Editing a minibinder against an alphaproteobacterial phosphoesterase

The starting design is a 64-residue minibinder that lays its first helix across the target, a phosphoesterase from Alphaproteobacteria, with support from the following loop and second helix. All structures and binding outcomes here are calculated, not measured.

Target sequence: MPNVFFTSDTHFGHESIIRLCERPFESVEAMNEALIDNWNAKISKKDIVFHLGDFSMGTDTPPSVFAKRLNGTIHLIEGNHDQKTIRDHADCFASIHQMKTISVERQKIFLCHYPMREWDHAWRGTWHLFGHVHGRLDSQEHSKSLDVGVDSHGYKPLAFEELQAIMAERQNFPQFAAENSIEP

Starting binder: MLSEDEIENIVQDIEIVVEIEYGPFASPSDVSPEDLKKIIEIYFEEEGLPPSLAEEVERALGLV

Modelled complex:
Amino acid sequence: MPNVFFTSDTHFGHESIIRLCERPFESVEAMNEALIDNWNAKISKKDIVFHLGDFSMGTDTPPSVFAKRLNGTIHLIEGNHDQKTIRDHADCFASIHQMKTISVERQKIFLCHYPMREWDHAWRGTWHLFGHVHGRLDSQEHSKSLDVGVDSHGYKPLAFEELQAIMAERQNFPQFAAENSIEP
Amino acid sequence: MLSEDEIENIVQDIEIVVEIEYGPFASPSDVSPEDLKKIIEIYFEEEGLPPSLAEEVERALGLV
């Protein structure tokens, strides 16, 4: 059976992201190679990858140049900077969605590029995976919600089993039941 | 002069700066014109771009 992996915000080819997000690479070429090597070290050709957006930007290099070097079947959740990639290079991806709930080994997972304050069935243990914020919310994550962007995970994708271990230590999103307690 | 693609790339970078400094849901339209001009100026300095070209990005962001 294929394994399932999650990642986000690779920004292939994007030189400025190194400075803007303080990525520890000497050049955009070094970053691209590290991202590809980290990906292929964990992901085989038969595996499935959900990329939660901002795949490639800021470069004249076509996204297909990077995608052809990556193992696995890639499903894209559209980020705010993917419009050109989707318009011109949609064939790199097995599917493209703005957001999607999937099921892996009976676990429901809500996928969106953006961090949601609350998501469908959060109270019942559905995970939320997101990107976009480049690790800036990591210290605030207490529910079954996680930034899967490369900036938060040593520039490596996450296996479903790694997410299981992380989420097992977290609580379901609490039901907002006593919302407007009137105790003046 | 900046090409259309160069302007688009710079605008995307400015959007990322705004998200970093003002929060993950902020956009350039949420930033005062004065602060956005400072962000663009700093970006041009850090990227080694001619300051005289900043107006092209300001126009693209609606500061004109």
């Amino acid at each position: 059976m294929p394994n399932v992996f999650f990642t986000s915000d690779t920004h292939f080819g994007h030189e400025s992201i190194i400075r803007l997000c303080e990525r520890p690479f000497e050049s955009v070429e070094a970053m691209n190679e590290a991202l590809i090597d980290n990906w292929n070290a964990k992901i085989s050709k038969k595996d499935i990858v959900f990329h939660l957006g901002d795949f490639s930007m800021g470069t004249d290099t076509p996204p297909s140049v990077f995608a052809k070097r990556l193992n696995g079947t890639i499903h894209l959740i559209e980020g705010n900077h993917d419009q050109k990639t989707i318009r011109d290079h949609a064939d790199c991806f097995a599917s493209i969605h703005q957001m999607k709930t999937i099921s892996v080994e009976r676990q429901k997972i809500f996928l969106c590029h953006y961090p949601m304050r609350e998501w469908d069935h959060a109270w019942r243990g559905t995970w939320h995976l997101f990107g976009h914020v480049h690790g800036r919310l990591d210290s605030q994550e207490h529910s079954k919600s996680l930034d899967v962007g490369v900036d938060s995970h040593g520039y490596k994708p996450l296996a479903f089993e790694e997410l299981q271990a992380i989420m097992a230590e977290r609580q379901n999103f609490p039901q907002f039941a006593a919302e407007n307690s009137i105790e003046p | 002069m900046l090409s259309e693609d160069e302007i688009e790339n710079i605008v995307q970078d400015i959007e990322i700066v705004v998200e970093i400094e003002y929060g993950p849901f902020a956009s350039p339209s949420d930033v005062s014109p004065e602060d956005l001009k400072k962000i663009i100026e700093i970006y041009f300095e850090e990227e080694g771009l001619p300051p005289s070209l900043a107006e092209e990005v300001e126009r693209a962001l609606g500061l004109v």

Along the first helix, binder Asp5 forms a salt bridge with target Lys84, Asn9 and Gln12 rest on target Gly58 and Met57, and Asp13 hydrogen-bonds to target His14 and Ser16. Binder Ile16 and Ile20 cover target Leu20, while Glu19 hydrogen-bonds to target Asn80. Binder Pro24 and Phe25 meet target Val133 and Pro115, and Glu46 and Glu47 pair with target Arg19. Every edit is to the binder, and each mutant is built on and compared with the current lead, initially this design.

How does Ile16→Tyr/Ile20→Val fare?

Result: The mutant is a poorer predicted binder. Both isoleucines lie against target Leu20, and with one enlarged and the other shortened, no reliable placement emerges. A disturbed hydrophobic fit is plausible, but neither edit can be singled out.

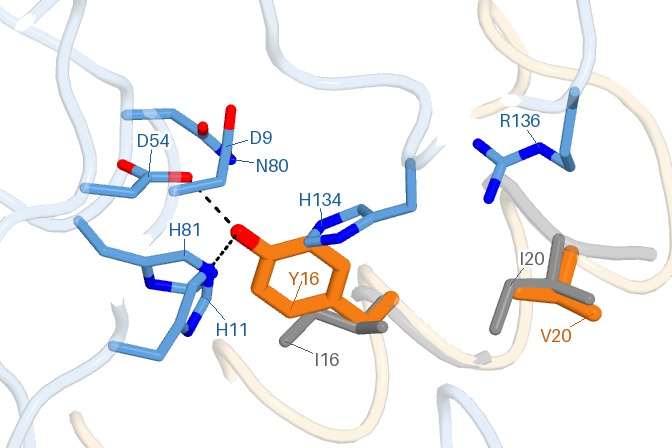
Ile16→Tyr/Ile20→Val near target His11, Asn80, His81 and Arg136, with old side chains gray, new ones orange and target residues blue. Dashes in these pictures mark polar contacts in a single prediction; a bond that most other predictions lack is treated as absent in the text.

What does Ile20→Lys do?

Result: The modelled interaction gets weaker. Lysine bonds to the backbone of target Leu20 and pairs with target Glu22, but gives up isoleucine's packing against target Leu20 and Arg136. The polar gains apparently do not repay that loss.

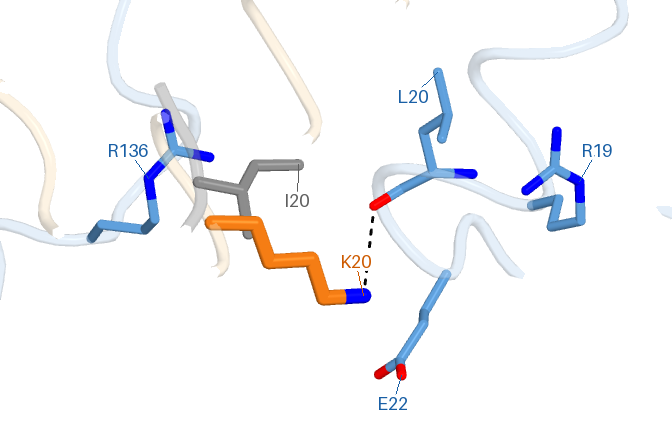
Ile20→Lys with target Arg19, Leu20, Glu22 and Arg136.

What happens with Asp13→Gln?

Result: It is predicted to bind more weakly. Glutamine keeps the hydrogen bond to target His14 and reaches the backbone of target Met57, but leaves target Ser16 and Leu20. Binder Ile16 also loses target Leu20, suggesting that the short carboxylate helps seat the helix.

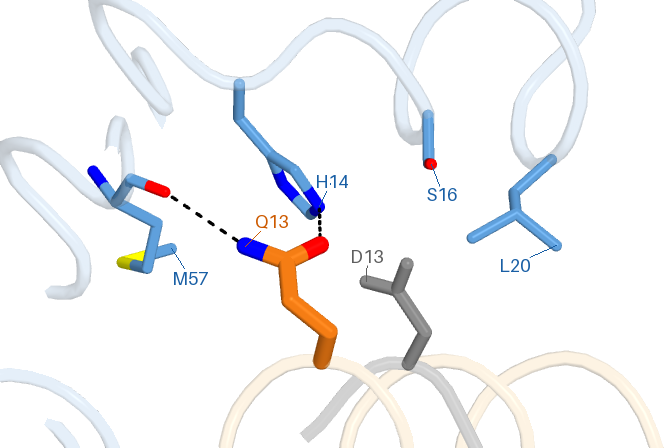
Asp13→Gln with target His14, Ser16, Leu20 and Met57.

How does Gln12→Asn/Asp13→Asn compare?

Result: It scores below the current lead. Binder Asn12 trades target Met57 for a hydrogen bond to target His81, and Asn13 holds target His14 but not Ser16 or Leu20. Asparagine is about aspartate's size, so charge may matter at position 13, though the second edit clouds this.

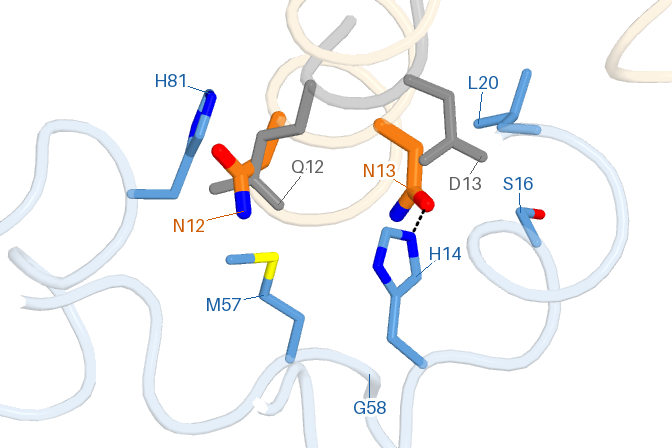
Gln12→Asn/Asp13→Asn with target His14, Ser16, Met57 and His81.

What comes of Asn9→Ser/Asp13→Ala?

Result: The calculation disfavors the pair. Binder Ser9 only grazes target Gly58, where asparagine rested, and Ala13 cannot hydrogen-bond through its side chain to target His14 or Ser16. Once more, binder Ile16 slips off target Leu20.

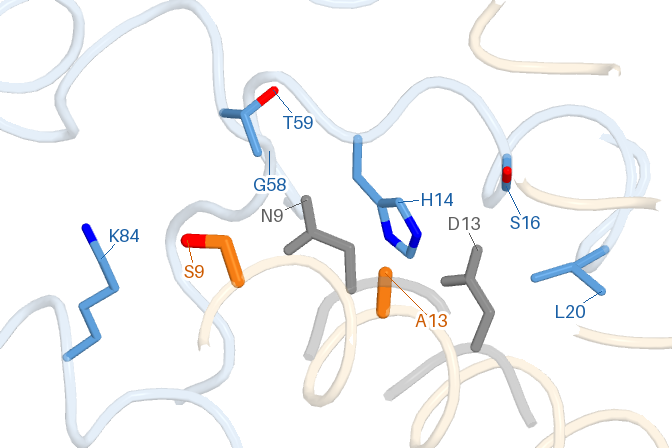
Asn9→Ser/Asp13→Ala with target His14, Ser16, Gly58 and Thr59.

What about Asn9→Ala alone?

Result: Predicted binding is essentially unchanged. Alanine loses target Gly58 and finds no lasting partner, so asparagine seems to contribute little. This points toward position 13 as the likelier cause of the preceding loss.

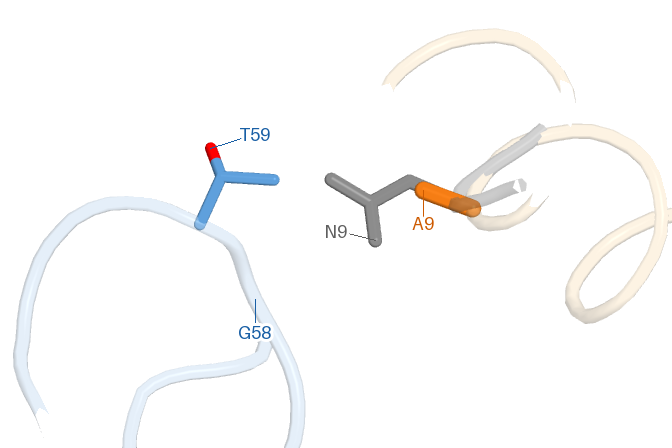
Asn9→Ala with target Gly58 and Thr59.

What is the effect of Gln12→Tyr?

Result: The mutant scores level with the current lead. The ring keeps glutamine's contact with target Met57 and adds target His81. There appears to be room for bulk here, but no reward for it.

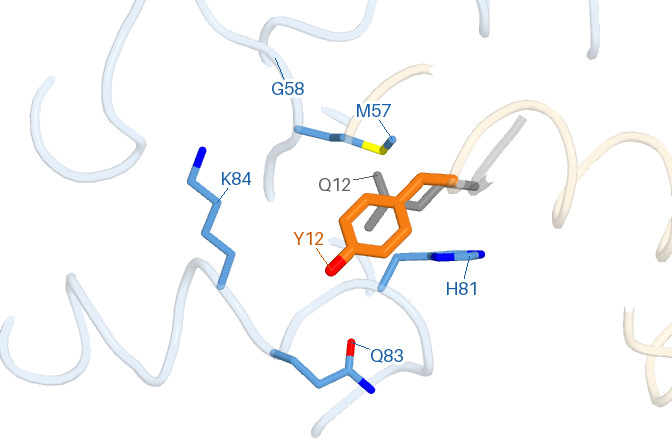
Gln12→Tyr with target Met57, Gly58 and His81.

How does Asn9→His/Glu19→Asp perform?

Result: The modelled interaction stays about as strong. Binder His9 leaves target Gly58 to touch target Thr59 and bond to the backbone of target Met57. The shorter Asp19 exchanges target Asn80 and His132 for a salt bridge with target Arg136. These trades may simply cancel.

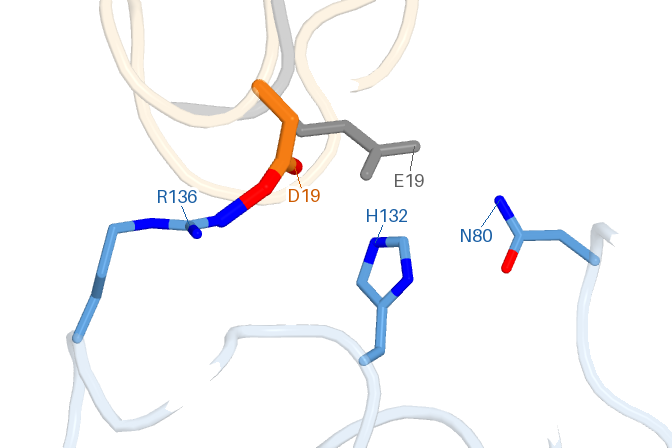
Glu19→Asp with target Asn80, His132 and Arg136.

Where does Gln12→Glu land?

Result: The calculation shows no real preference. Glutamate, similar in shape to glutamine, still lies on target Met57 and also meets target His81, but its charge finds no salt bridge. The starting design remains the current lead.

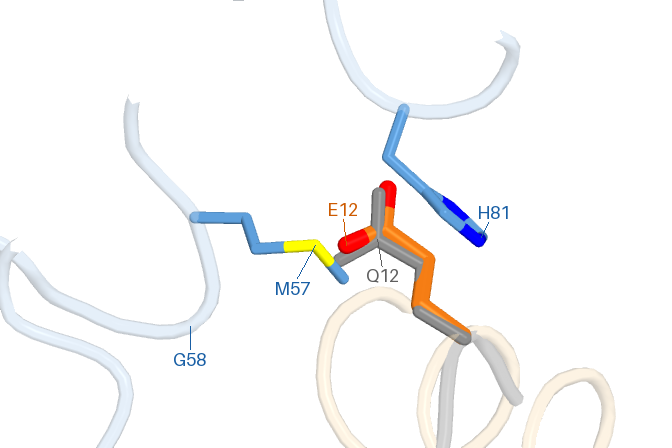
Gln12→Glu with target Met57, Gly58 and His81.

What follows from Asn9→Val/Gln12→Ser?

Result: This mutant is predicted to bind more tightly and becomes the current lead. Binder Val9 takes over the contact with target Gly58, while Ser12 keeps target Met57 and gains packing and a hydrogen bond with target His81. Compact side chains may let the helix settle better, though the credit cannot be divided.

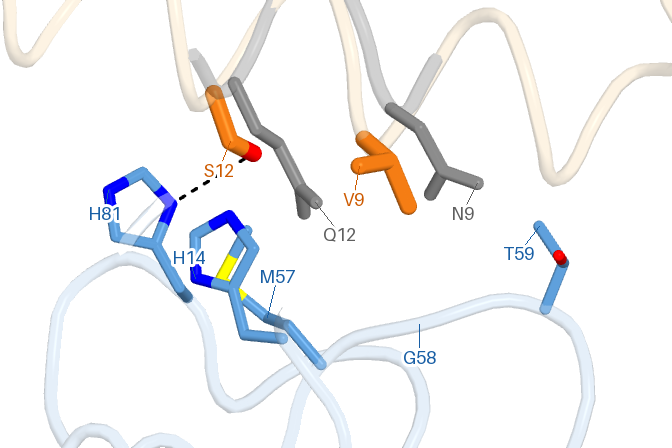
Asn9→Val/Gln12→Ser with target Met57, Gly58, Thr59 and His81.

What does Glu6→Ser do?

Result: It is neither a better nor a poorer predicted binder. Both side chains merely brush target Thr59. Binder Glu19 gains polar links to target His132 and Arg136, without evident benefit.

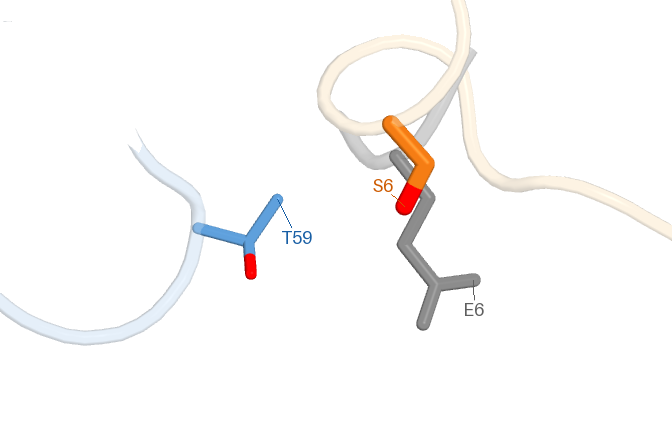
Glu6→Ser with target Thr59.

How does Glu6→Gln compare?

Result: Predicted binding holds steady. Glutamine also just skims target Thr59, so the charge at this peripheral position seems unimportant. Neither position 6 edit is kept.

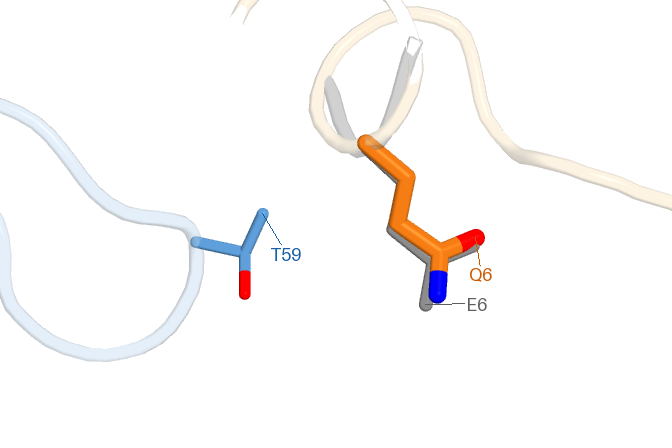
Glu6→Gln with target Thr59.

What happens with Glu19→Met?

Result: The modelled interaction gets stronger, and the edit is carried forward. In the current lead, glutamate hardly reaches target Asn80 and His132, whereas methionine lies against target His132 and Val133. A flexible nonpolar chain probably suits this surface better than a carboxylate. Binder Glu15 also picks up a hydrogen bond to target Asn80.

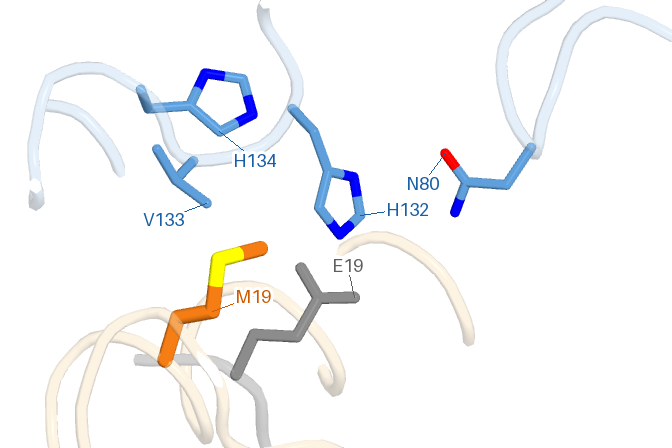
Glu19→Met with target Asn80, His132, Val133 and His134.

How does Pro24→Trp fare?

Result: The mutant scores below the current lead and is dropped. Tryptophan retains proline's contacts with target Val133, Arg136 and Leu137 and adds target Pro115, but binder Phe25 loses target Leu137. Proline's rigid ring may hold the loop in a shape that serves its neighbor.

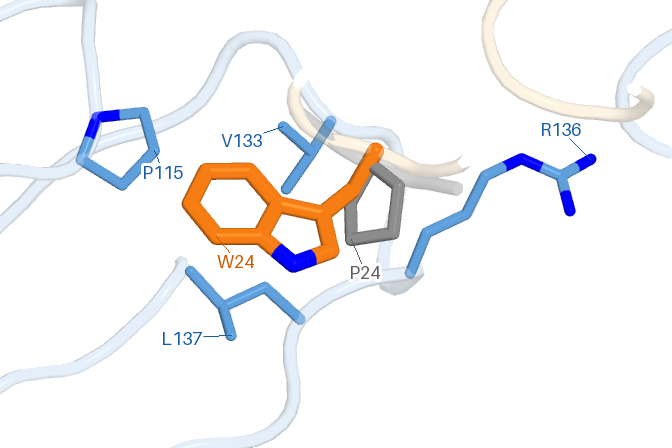
Pro24→Trp with target Pro115, Val133, Arg136 and Leu137.

What comes of Ser12→Ala/Tyr43→Glu?

Result: The pair is favored by the calculation and becomes the current lead. Binder Ala12 touches target Met57 and His81 as serine did, so the hydroxyl looks dispensable. On the second helix, tyrosine made only glancing contact with target Ser16 and Arg19, whereas glutamate forms a salt bridge with that arginine. The bridge is a plausible source of the gain, but neither edit is tested alone.

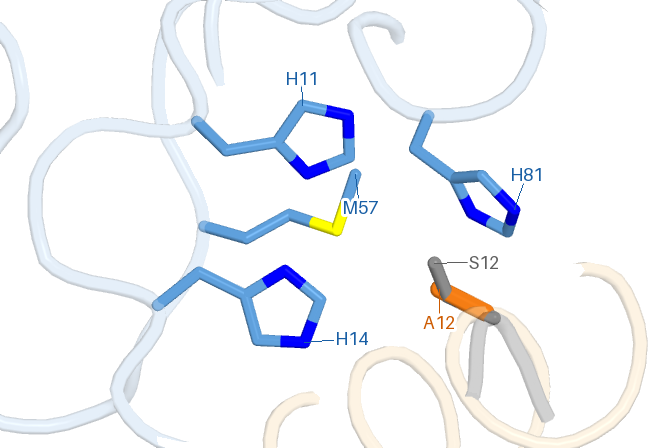
Ser12→Ala with target His11, His14, Met57 and His81.

What is the effect of Asp13→Val/Ile20→Gln?

Result: It is predicted to bind far more weakly and is discarded. Valine cannot supply aspartate's hydrogen bonds to target His14 and Ser16, and glutamine puts a polar group where isoleucine lay on target Arg136. The mutant has no dependable pose, so its contacts and each edit's share are unknown.

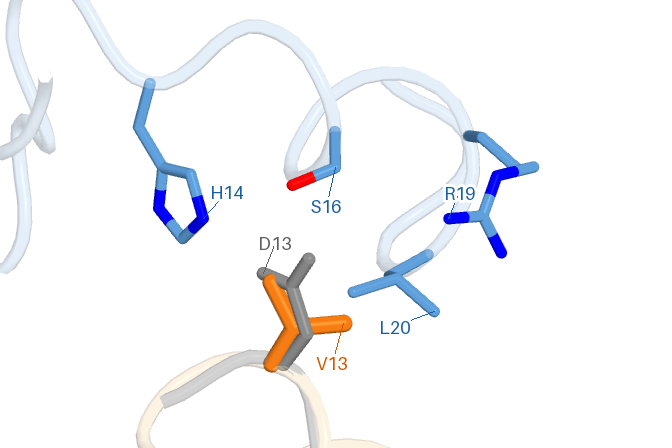
Asp13→Val, laid onto the earlier design's pose, with target His14, Ser16, Arg19 and Leu20.

The best design overall carries Asn9→Val/Gln12→Ala/Glu19→Met/Tyr43→Glu. It is a far better predicted binder than the start, with a confidently modelled interface.

Final binder: MLSEDEIEVIVADIEIVVMIEYGPFASPSDVSPEDLKKIIEIEFEEEGLPPSLAEEVERALGLV

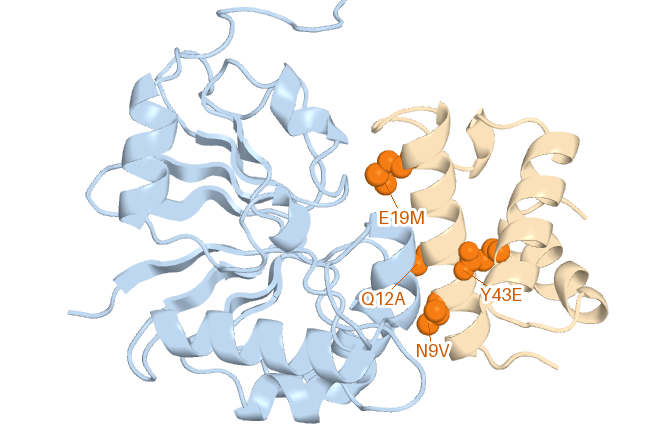
The final complex, with the target pale blue, the binder pale orange and side chains that differ from the start as orange spheres.

The predictions favor keeping binder Asp13 against target His14 and Ser16, and the hydrophobic Ile16 and Ile20 against target Leu20 and Arg136. Every mutant altering these positions scores below its lead, although position 16 is never edited alone. They also favor a flexible nonpolar residue at binder position 19, over target His132 and Val133, and proline at position 24, beside target Val133 and Leu137.

With less certainty, because the edits come in pairs, the calculations favor compact residues at binder positions 9 and 12, facing target Gly58, Met57 and His81, and a glutamate at position 43 joining Glu46 and Glu47 around target Arg19. Binder position 6 tolerates both polar replacements tried. The changes to avoid, by these predictions, are removing the carboxylate at position 13, making position 20 charged or polar, and putting tryptophan in place of the loop proline.